Nanobody mutations against a phage gp6-like head-tail connector protein

An arginine on a target loop offers a binder both a positive charge and a long hydrocarbon stem, beside strands bearing leucines and glutamates. The target is a phage gp6-like head-tail connector protein from Alcaligenaceae, and the binder is a nanobody.

Target sequence: MISVVSYLAQEPLTVGEVKRYSRIDEDAEDGLIEQQIIPAARALAETRTGSIIRRGRFAEKITLGSALSVGAVTLVETVVVDGESVAFEAIEKGRRTVVLGQASAPKEAVVTFLAGVDISHYPGVRDWLLLTCGWMYRNRELMLTGSSAVNEMPRLYVDSLLVPLSLPPAF

Starting nanobody: QVQLVESGGGLVQPGGRLRLSCAASGFTSKINGMQWYRQSPGTERELVAAINLRRGSTDYGDSVKGRFTISRDNAKTTVYLEMNSLKPEDTATYYCSALALGDEYWGRGTQVTVSS

Structure prediction before any mutation:
């Protein structure tokens, strides 16, 4: 299970960007956009890609020898086994990071690492986020009900925008 | 043991530039990454920049992204922090850290003061 230790960056979009893209000309919902819609769209993109978008420090419990569950890892900082920091090696395999310990037997460890991207280098992902924020704004009452109207976007085209950050299935 | 020596701090005017250096010595072949942190009085220490010494990947705190650049020398024993467009809020003690053999090593820090 991965958890956020701290974020190093703000959300990838601002309220102004969302409003301009979706032609929202009212200010009454700025708090909803900033505090609910933008984080939700970013979290959904992270779930669908398997990669961290909002840059930060994260912790994950894994069995050493396994890959971290997310992509876009920048630096593995520490590996803690039974409350003590241990030596480790981090190996890049495709878009995944494998964390190896020194012992021959696999051990459970808490790994702390930095991850995330500069969204300006991923214009398709930025467009996906903008589209999704706009859709969430227009359908905000349906988000709580799981209505089939929530799934009316042309998903194949929209999801292809996420490919640059998408992890292949782990086997 | 790893020892870290920071240099390059000083007094500079707003909009100015500084280059900090952090030289690592001792058991340096085992260093995985190096980082810059800063701390102003009354605040918590915050991460400024990080570099993966094997891969070259970098990361930055939001408040310095686009203005600061972390880099390394060819021998991977010295890291630099190029600080451009400095602001009064960048005033802090800047600390270098190294991540080696499961341990975290720290320098004594160097003062950066940005004032008119």
């Amino acid at each position: 299970m991965i958890s956020v230790v701290s974020y190093l960056a703000q959300e990838p979009l601002t309220v102004g960007e969302v409003k301009r893209y979706s032609r929202i000309d009212e200010d009454a919902e700025d708090g909803l956009i900033e505090q609910q819609i933008i984080p939700a769209a970013r979290a959904l993109a992270e779930t669908r890609t398997g990669s961290i978008i909002r840059r930060g420090r994260f912790a994950e419990k894994i069995t050493l020898g396994s890959a971290l569950s997310v992509g876009a890892v920048t630096l593995v900082e520490t590996v803690v086994v039974d409350g003590e920091s241990v030596a480790f090696e981090a190996i890049e395999k495709g878009r995944r990071t494998v964390v190896l310990g020194q012992a021959s037997a696999p051990k459970e460890a808490v790994v702390t690492f930095l991850a995330g991207v500069d969204i300006s280098h991923y214009p398709g992902v930025r467009d996906w986020l903008l589209l999704t924020c706009g859709w969430m704004y227009r359908n905000r009452e349906l988000m709580l009900t799981g209505s089939s109207a929530v799934n009316e976007m042309p998903r194949l085209y929209v999801d292809s925008l996420l490919v640059p950050l998408s992890l292949p299935p782990a086997f | 043991q790893v020892q870290l020596v920071e240099s390059g701090g000083g007094l500079v005017q707003p909009g100015g530039r500084l280059r900090l250096s952090c030289a690592a010595s001792g058991f340096t072949s085992k260093i995985n990454g190096m980082q810059w942190y800063r701390q102003s009085p009354g605040t918590e220490r915050e991460l400024v920049a990080a570099i993966n010494l094997r891969r070259g990947s970098t990361d930055y705190g939001d408040s310095v992204k686009g203005r600061f650049t972390i880099s390394r020398d060819n021998a991977k024993t010295t890291v630099y922090l190029e600080m451009n467009s400095l602001k009064p809020e960048d005033t802090a003690t800047y600390y270098c850290s190294a991540l080696a053999l499961g341990d975290e090593y720290w320098g004594r820090g160097t003062q950066v003061t940005v004032s008119s």

All structures and binding effects described here are computed predictions, not measurements. Numbering is sequential along each chain, without an antibody scheme. Each mutant is made from the best design so far, called the parent, and compared with it.

1. Would a mutant carrying Leu101→Phe and Asp103→Asn, both in CDR3, be preferred over the starting design? Result: Yes, it is predicted to bind far better. Leu101 only grazes target Val86 and Ala87, whereas the larger Phe101 rests against target Ala87 and Gln102. Position 103 loses a negative charge but has no steady contact in either form. Either mutation could be responsible, and both pass into the new parent.

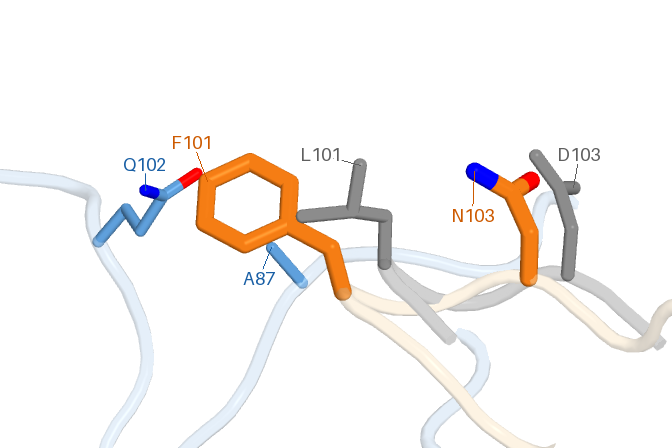
Leu101→Phe and Asp103→Asn, with old side chains in gray, new ones in orange, and target Ala87 and Gln102 in blue. In every panel, a dashed line is a polar contact in that particular model; only those that persist from model to model count as bonds in the text.

2. Do Asn32→Tyr in CDR1 and Ser57→Thr in CDR2 push affinity up or down? Result: Far down, by prediction, so the parent stays. Tyr32 packs against target Phe88, which Asn32 only brushes. Thr57 trades packing on target Thr74 for a hydrogen bond to its backbone, and binder Asp59 also gains a bond to Thr74. These added contacts do not explain the loss.

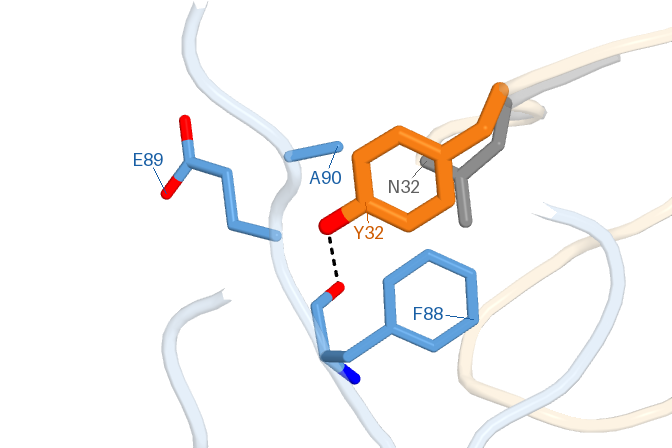
Asn32→Tyr with target Phe88, Glu89 and Ala90.

3. With Gly33→Trp in CDR1 and Leu99→Thr in CDR3, would the binder hold the target more firmly? Result: No, the predicted hold is far weaker. In the parent, Gly33 skims target Leu75, and Leu99 lies against target Leu75 and Glu77. The mutant cannot be placed reliably, so crowding at 33 and lost hydrophobic contact at 99 are only possible causes.

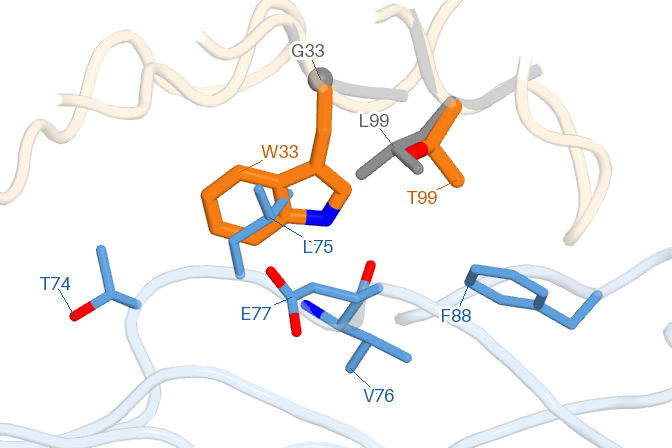
Gly33→Trp and Leu99→Thr laid onto the parent's pose, with target Leu75, Glu77 and Phe88.

4. Will the target be bound less tightly after Gly33→Ser in CDR1 and Thr58→Val in CDR2? Result: Yes, far less tightly in the model. The original residues make only glancing contact, Gly33 with target Leu75 and Thr58 with target Thr74, and no dependable complex emerges for the mutant. Position 33 may lack room even for serine, though Val58 could equally be responsible.

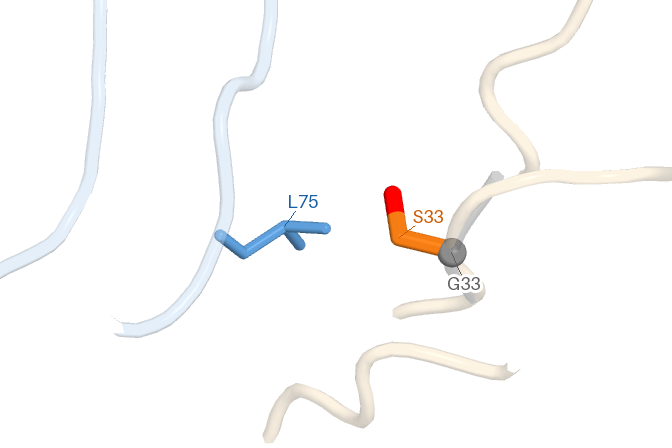
Gly33→Ser laid onto the parent's pose, with target Leu75.

5. Would Asn32→Ile in CDR1 with Phe101→Trp in CDR3 be preferred over the parent? Result: No, the parent is predicted to bind far better. Its Asn32 brushes target Leu75 and Phe88, and its Phe101 meets target Ala87 and Gln102. The mutant's placement is uncertain, so contacts cannot show whether the branched isoleucine or the larger ring is the problem.

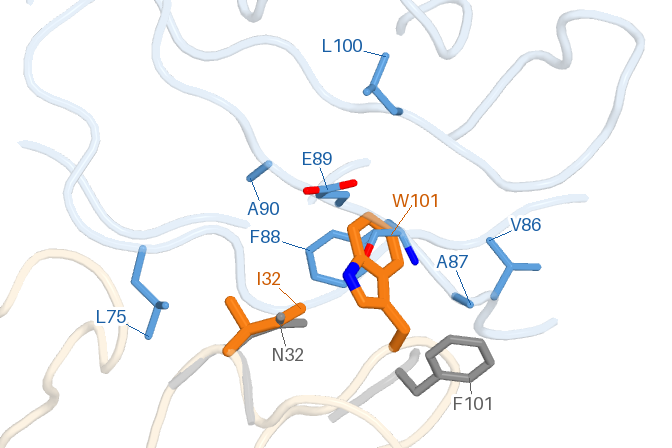
Asn32→Ile and Phe101→Trp laid onto the parent's pose, with target Leu75, Ala87 and Phe88.

6. Does Asn32→Tyr alone move affinity up or down? Result: Computed affinity falls steeply. Like asparagine, the tyrosine here hardly reaches target Leu75 and Phe88. Elsewhere, binder Asp62 loses its backbone hydrogen bond with target Leu8, and binder Lys65 stops packing against target Arg55. The ring may shift how the nanobody sits, and this mutation could account for the loss in mutant 2.

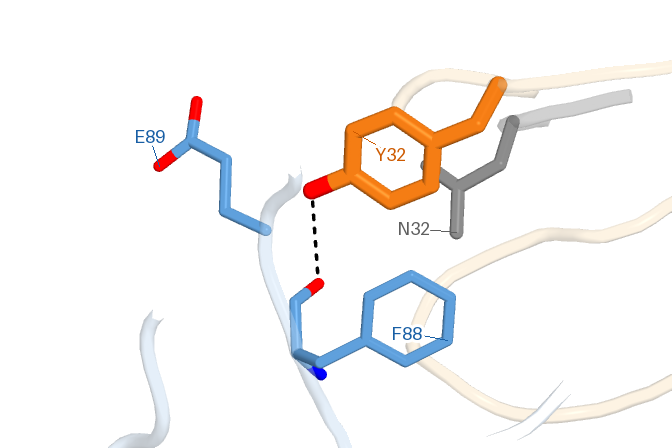
Asn32→Tyr with target Phe88 and Glu89.

7. Given Leu53→Ile in CDR2 and Phe101→Leu in CDR3, would the binder grip more firmly? Result: No, less firmly, as modelled. Position 53 has no lasting target contact either way. Leu101 keeps target Ala87 but loses Gln102, while binder Asn32 gains packing on target Phe88. The lost contact may matter, but neither mutation is tested alone.

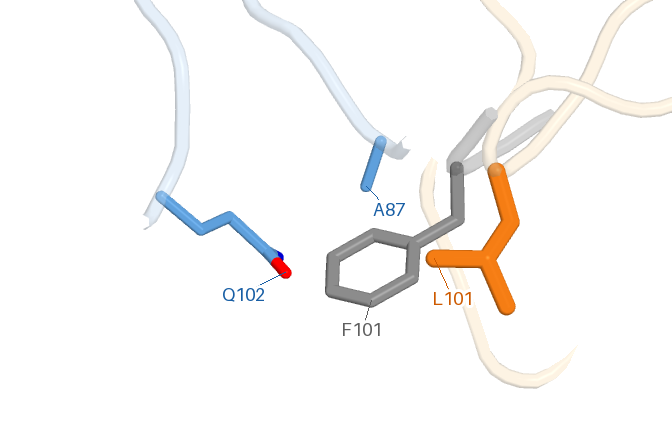
Phe101→Leu with target Ala87 and Gln102.

8. Will binding be looser after Asp59→Ser in CDR2 and Gly102→Leu in CDR3? Result: Yes, it is expected to be far looser. In the parent, Asp59 forms a salt bridge with target Arg55, and Gly102 skims target Ser85 through Phe88. The mutant has no convincing bound arrangement. Serine cannot keep the salt bridge, and leucine may not fit where glycine does.

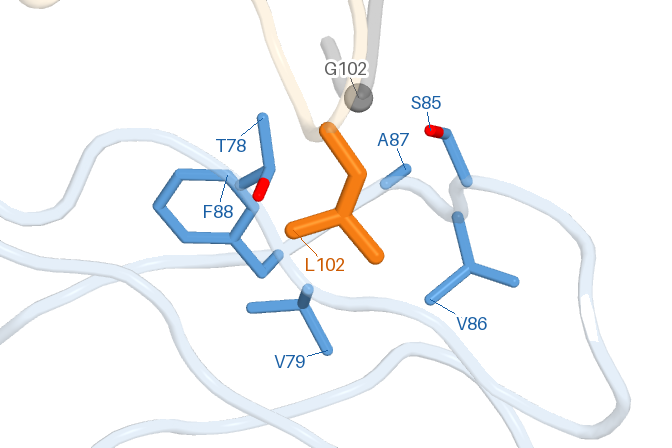
Gly102→Leu laid onto the parent's pose, with target Ser85 through Phe88.

9. Would a mutant with Ser57→Arg and Asp59→Asn, both in CDR2, be favored? Result: No, the prediction strongly favors the parent. There, Ser57 sits against target Thr74 and Asp59 pairs with target Arg55. Together the mutations make this region more positive, which might repel that arginine, but the new contacts cannot be assigned reliably.

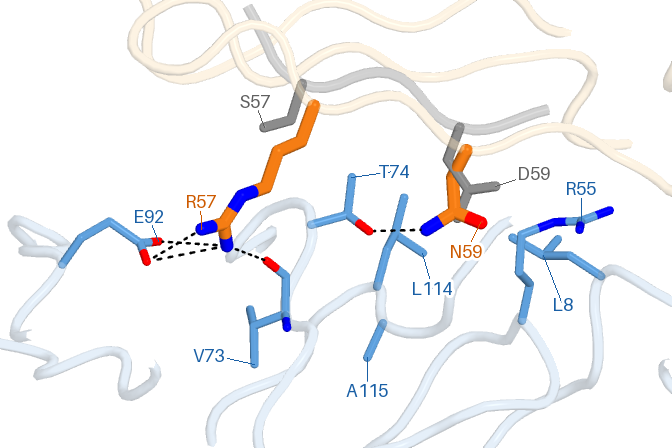
Ser57→Arg and Asp59→Asn with target Arg55, Thr74 and Glu92.

10. Do Arg54→Ser in CDR2 and Phe101→Asn in CDR3 send affinity up or down? Result: Up, by prediction, and this mutant becomes the parent. Ser54 gives up the arginine's hydrogen bond to the backbone of target Ala90. Asn101 loses target Gln102 and only grazes Ala87, while binder Asn32 settles against target Phe88. The contacts do not readily explain the gain, but a ring at 101 appears dispensable.

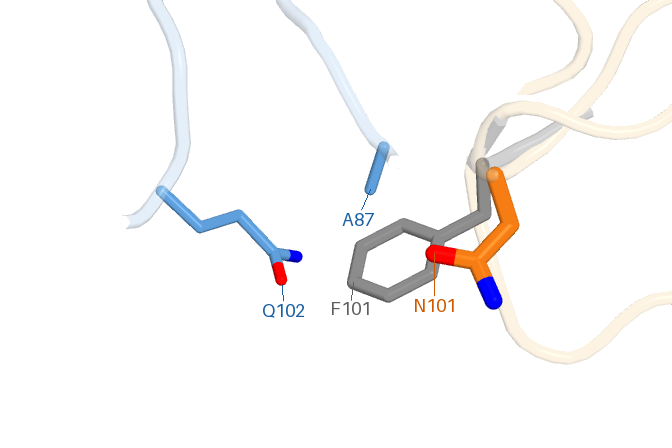
Phe101→Asn with target Ala87 and Gln102.

11. With Ala50→Gly in CDR2 and Leu99→Lys in CDR3, would the hold be firmer? Result: No, it is computed to be far weaker. Ala50 lightly touches target Leu75 and Leu114, and Leu99 covers target Leu75 and Glu77. Lysine might seem a partner for that glutamate, yet no trustworthy pose results. A charge beside Leu75 may be costly, as may the flexibility of Gly50.

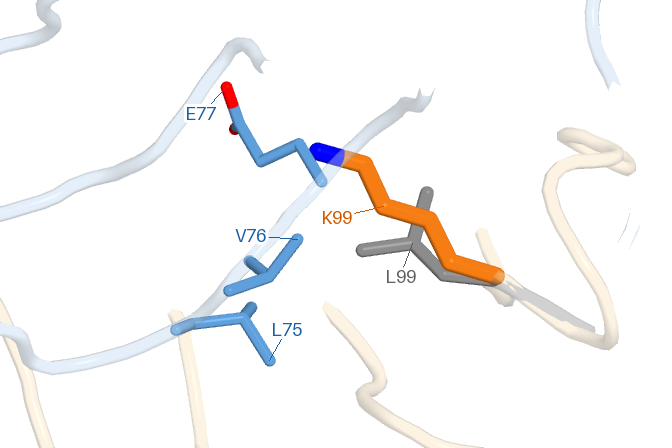
Leu99→Lys laid onto the parent's pose, with target Leu75, Val76 and Glu77.

12. Will the target be held less tightly after Asn32→Tyr in CDR1 and Asn101→Leu in CDR3? Result: Yes, less tightly in the prediction. Tyr32 keeps the packing on target Phe88 and adds Leu75, while Leu101 makes fuller contact with target Ala87. The extra packing leaves the decline unexplained, although it matches the direction of the earlier Tyr32 mutants.

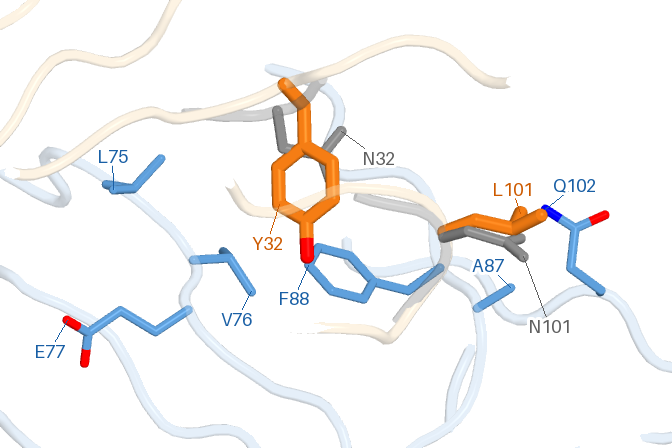
Asn32→Tyr and Asn101→Leu with target Leu75, Ala87 and Phe88.

13. Would Asn32→Phe in CDR1 with Leu99→Asn in CDR3 be preferred for engaging the target? Result: No, the parent is expected to bind far better. Its Asn32 rests on target Phe88 and its Leu99 on target Leu75 and Glu77, whereas the mutant's position is unresolved. A polar residue at 99 probably suits Leu75 poorly, but the ring at 32 may also contribute.

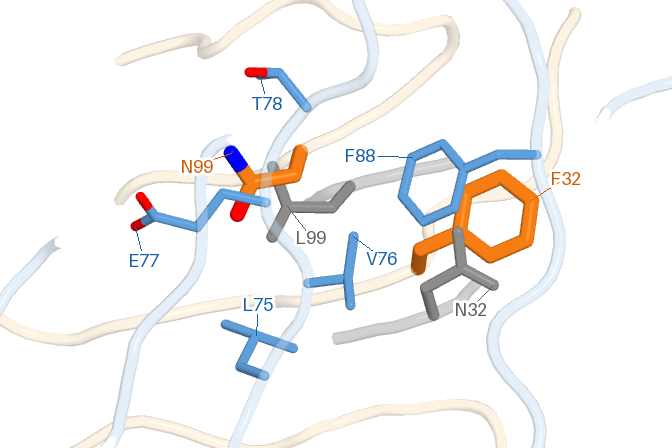
Asn32→Phe and Leu99→Asn with target Leu75, Glu77 and Phe88.

14. Does Asp59→Leu in CDR2 push affinity up or down? Result: Predicted affinity rises, making this the new parent. The salt bridge to target Arg55 gives way to packing against target Arg55, Thr74, Leu114 and Ala115, while binder Asn32 eases off target Phe88. The arginine's stem and its neighbors plausibly form a nonpolar patch that rewards leucine more than an opposite charge.

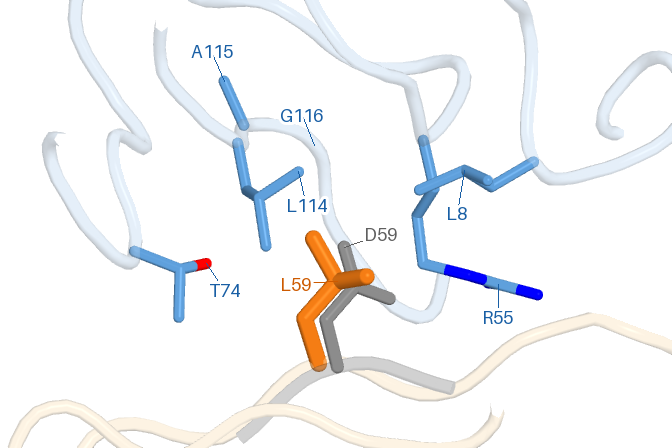
Asp59→Leu with target Arg55, Thr74, Leu114 and Ala115.

15. Given Asn32→Met in CDR1 and Leu59→Trp in CDR2, would the binder hold on more firmly? Result: No, less firmly in the model. Met32 adds only faint contacts with target Glu89 and Ala90. Trp59 reaches target Leu8 but loses Ala115, and Leu8 loses its packing with binder Leu47 and its backbone bond with binder Asp62. Binder Lys65 also nears the like charge of target Arg55. Tryptophan may be bulky enough to displace its neighbors.

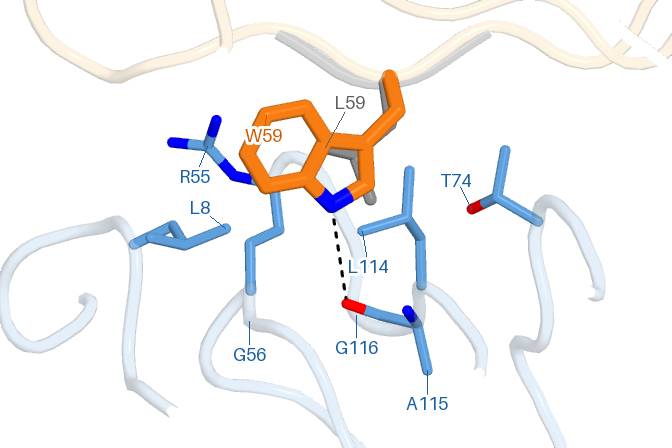
Leu59→Trp with target Leu8, Arg55, Thr74 and Leu114.

16. Will binding be less tight after Leu99→Thr and Gly102→Trp, both in CDR3? Result: Yes, far less tight by prediction, so the parent stays. Thr99 loses the leucine's packing on target Leu75 and Glu77, merely brushing Val76, Glu77 and Phe88. Trp102 presses on target Val86 and Ala87, which glycine only skims. That new contact may fail to offset the loss at 99, or may itself strain the loop.

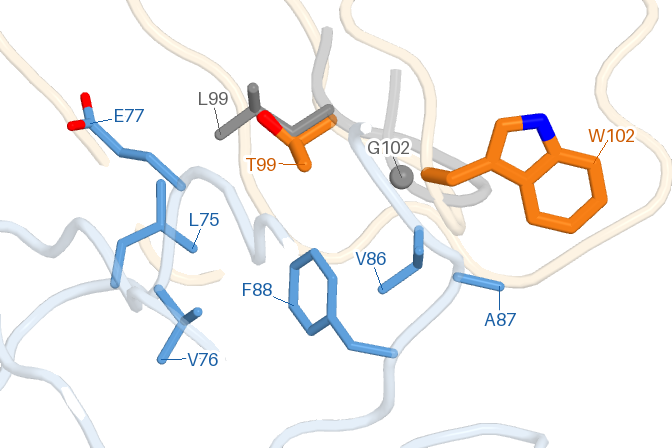
Leu99→Thr and Gly102→Trp with target Leu75, Glu77, Val86 and Ala87.

The best design is mutant 14, predicted to bind far better than the start. It carries Arg54→Ser, Asp59→Leu, Leu101→Asn (by way of phenylalanine) and Asp103→Asn.

Final nanobody: QVQLVESGGGLVQPGGRLRLSCAASGFTSKINGMQWYRQSPGTERELVAAINLSRGSTLYGDSVKGRFTISRDNAKTTVYLEMNSLKPEDTATYYCSALANGNEYWGRGTQVTVSS

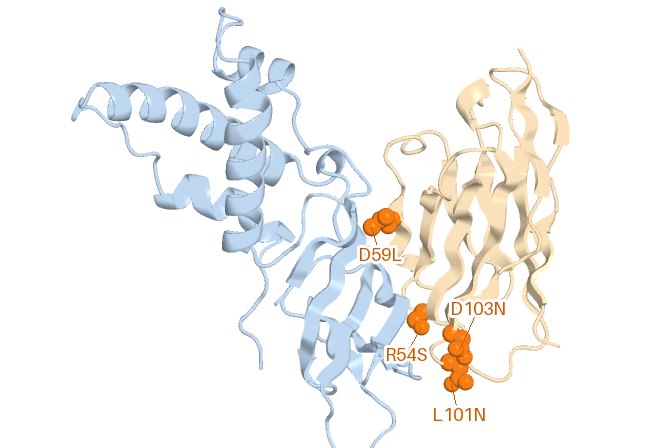
The final complex, with the target in pale blue, the binder in pale orange, and side chains that differ from the start as orange spheres.

The predictions favor medium-sized hydrophobic side chains on the binder: Leu59 against target Arg55, Thr74, Leu114 and Ala115, Leu99 against target Leu75 and Glu77, and Leu47 against target Leu8 and Leu114. Only Leu59 is supported by an isolated mutation.

Polar binder residues, never mutated here, complete the modelled interface. Gln35, Tyr37 and Asn52 hydrogen-bond to target Glu77, Arg57 and the Thr74 backbone, respectively. Binder Arg55, Asp62 and Lys65 form salt bridges with target Glu92, Arg55 and Asp118, in that order.

The predictions disfavor tyrosine at binder position 32. Less certainly, because the mutations come in pairs, they disfavor other large hydrophobic residues there, polar or charged residues at 99, tryptophan at 59, and replacing Gly33 or Gly102.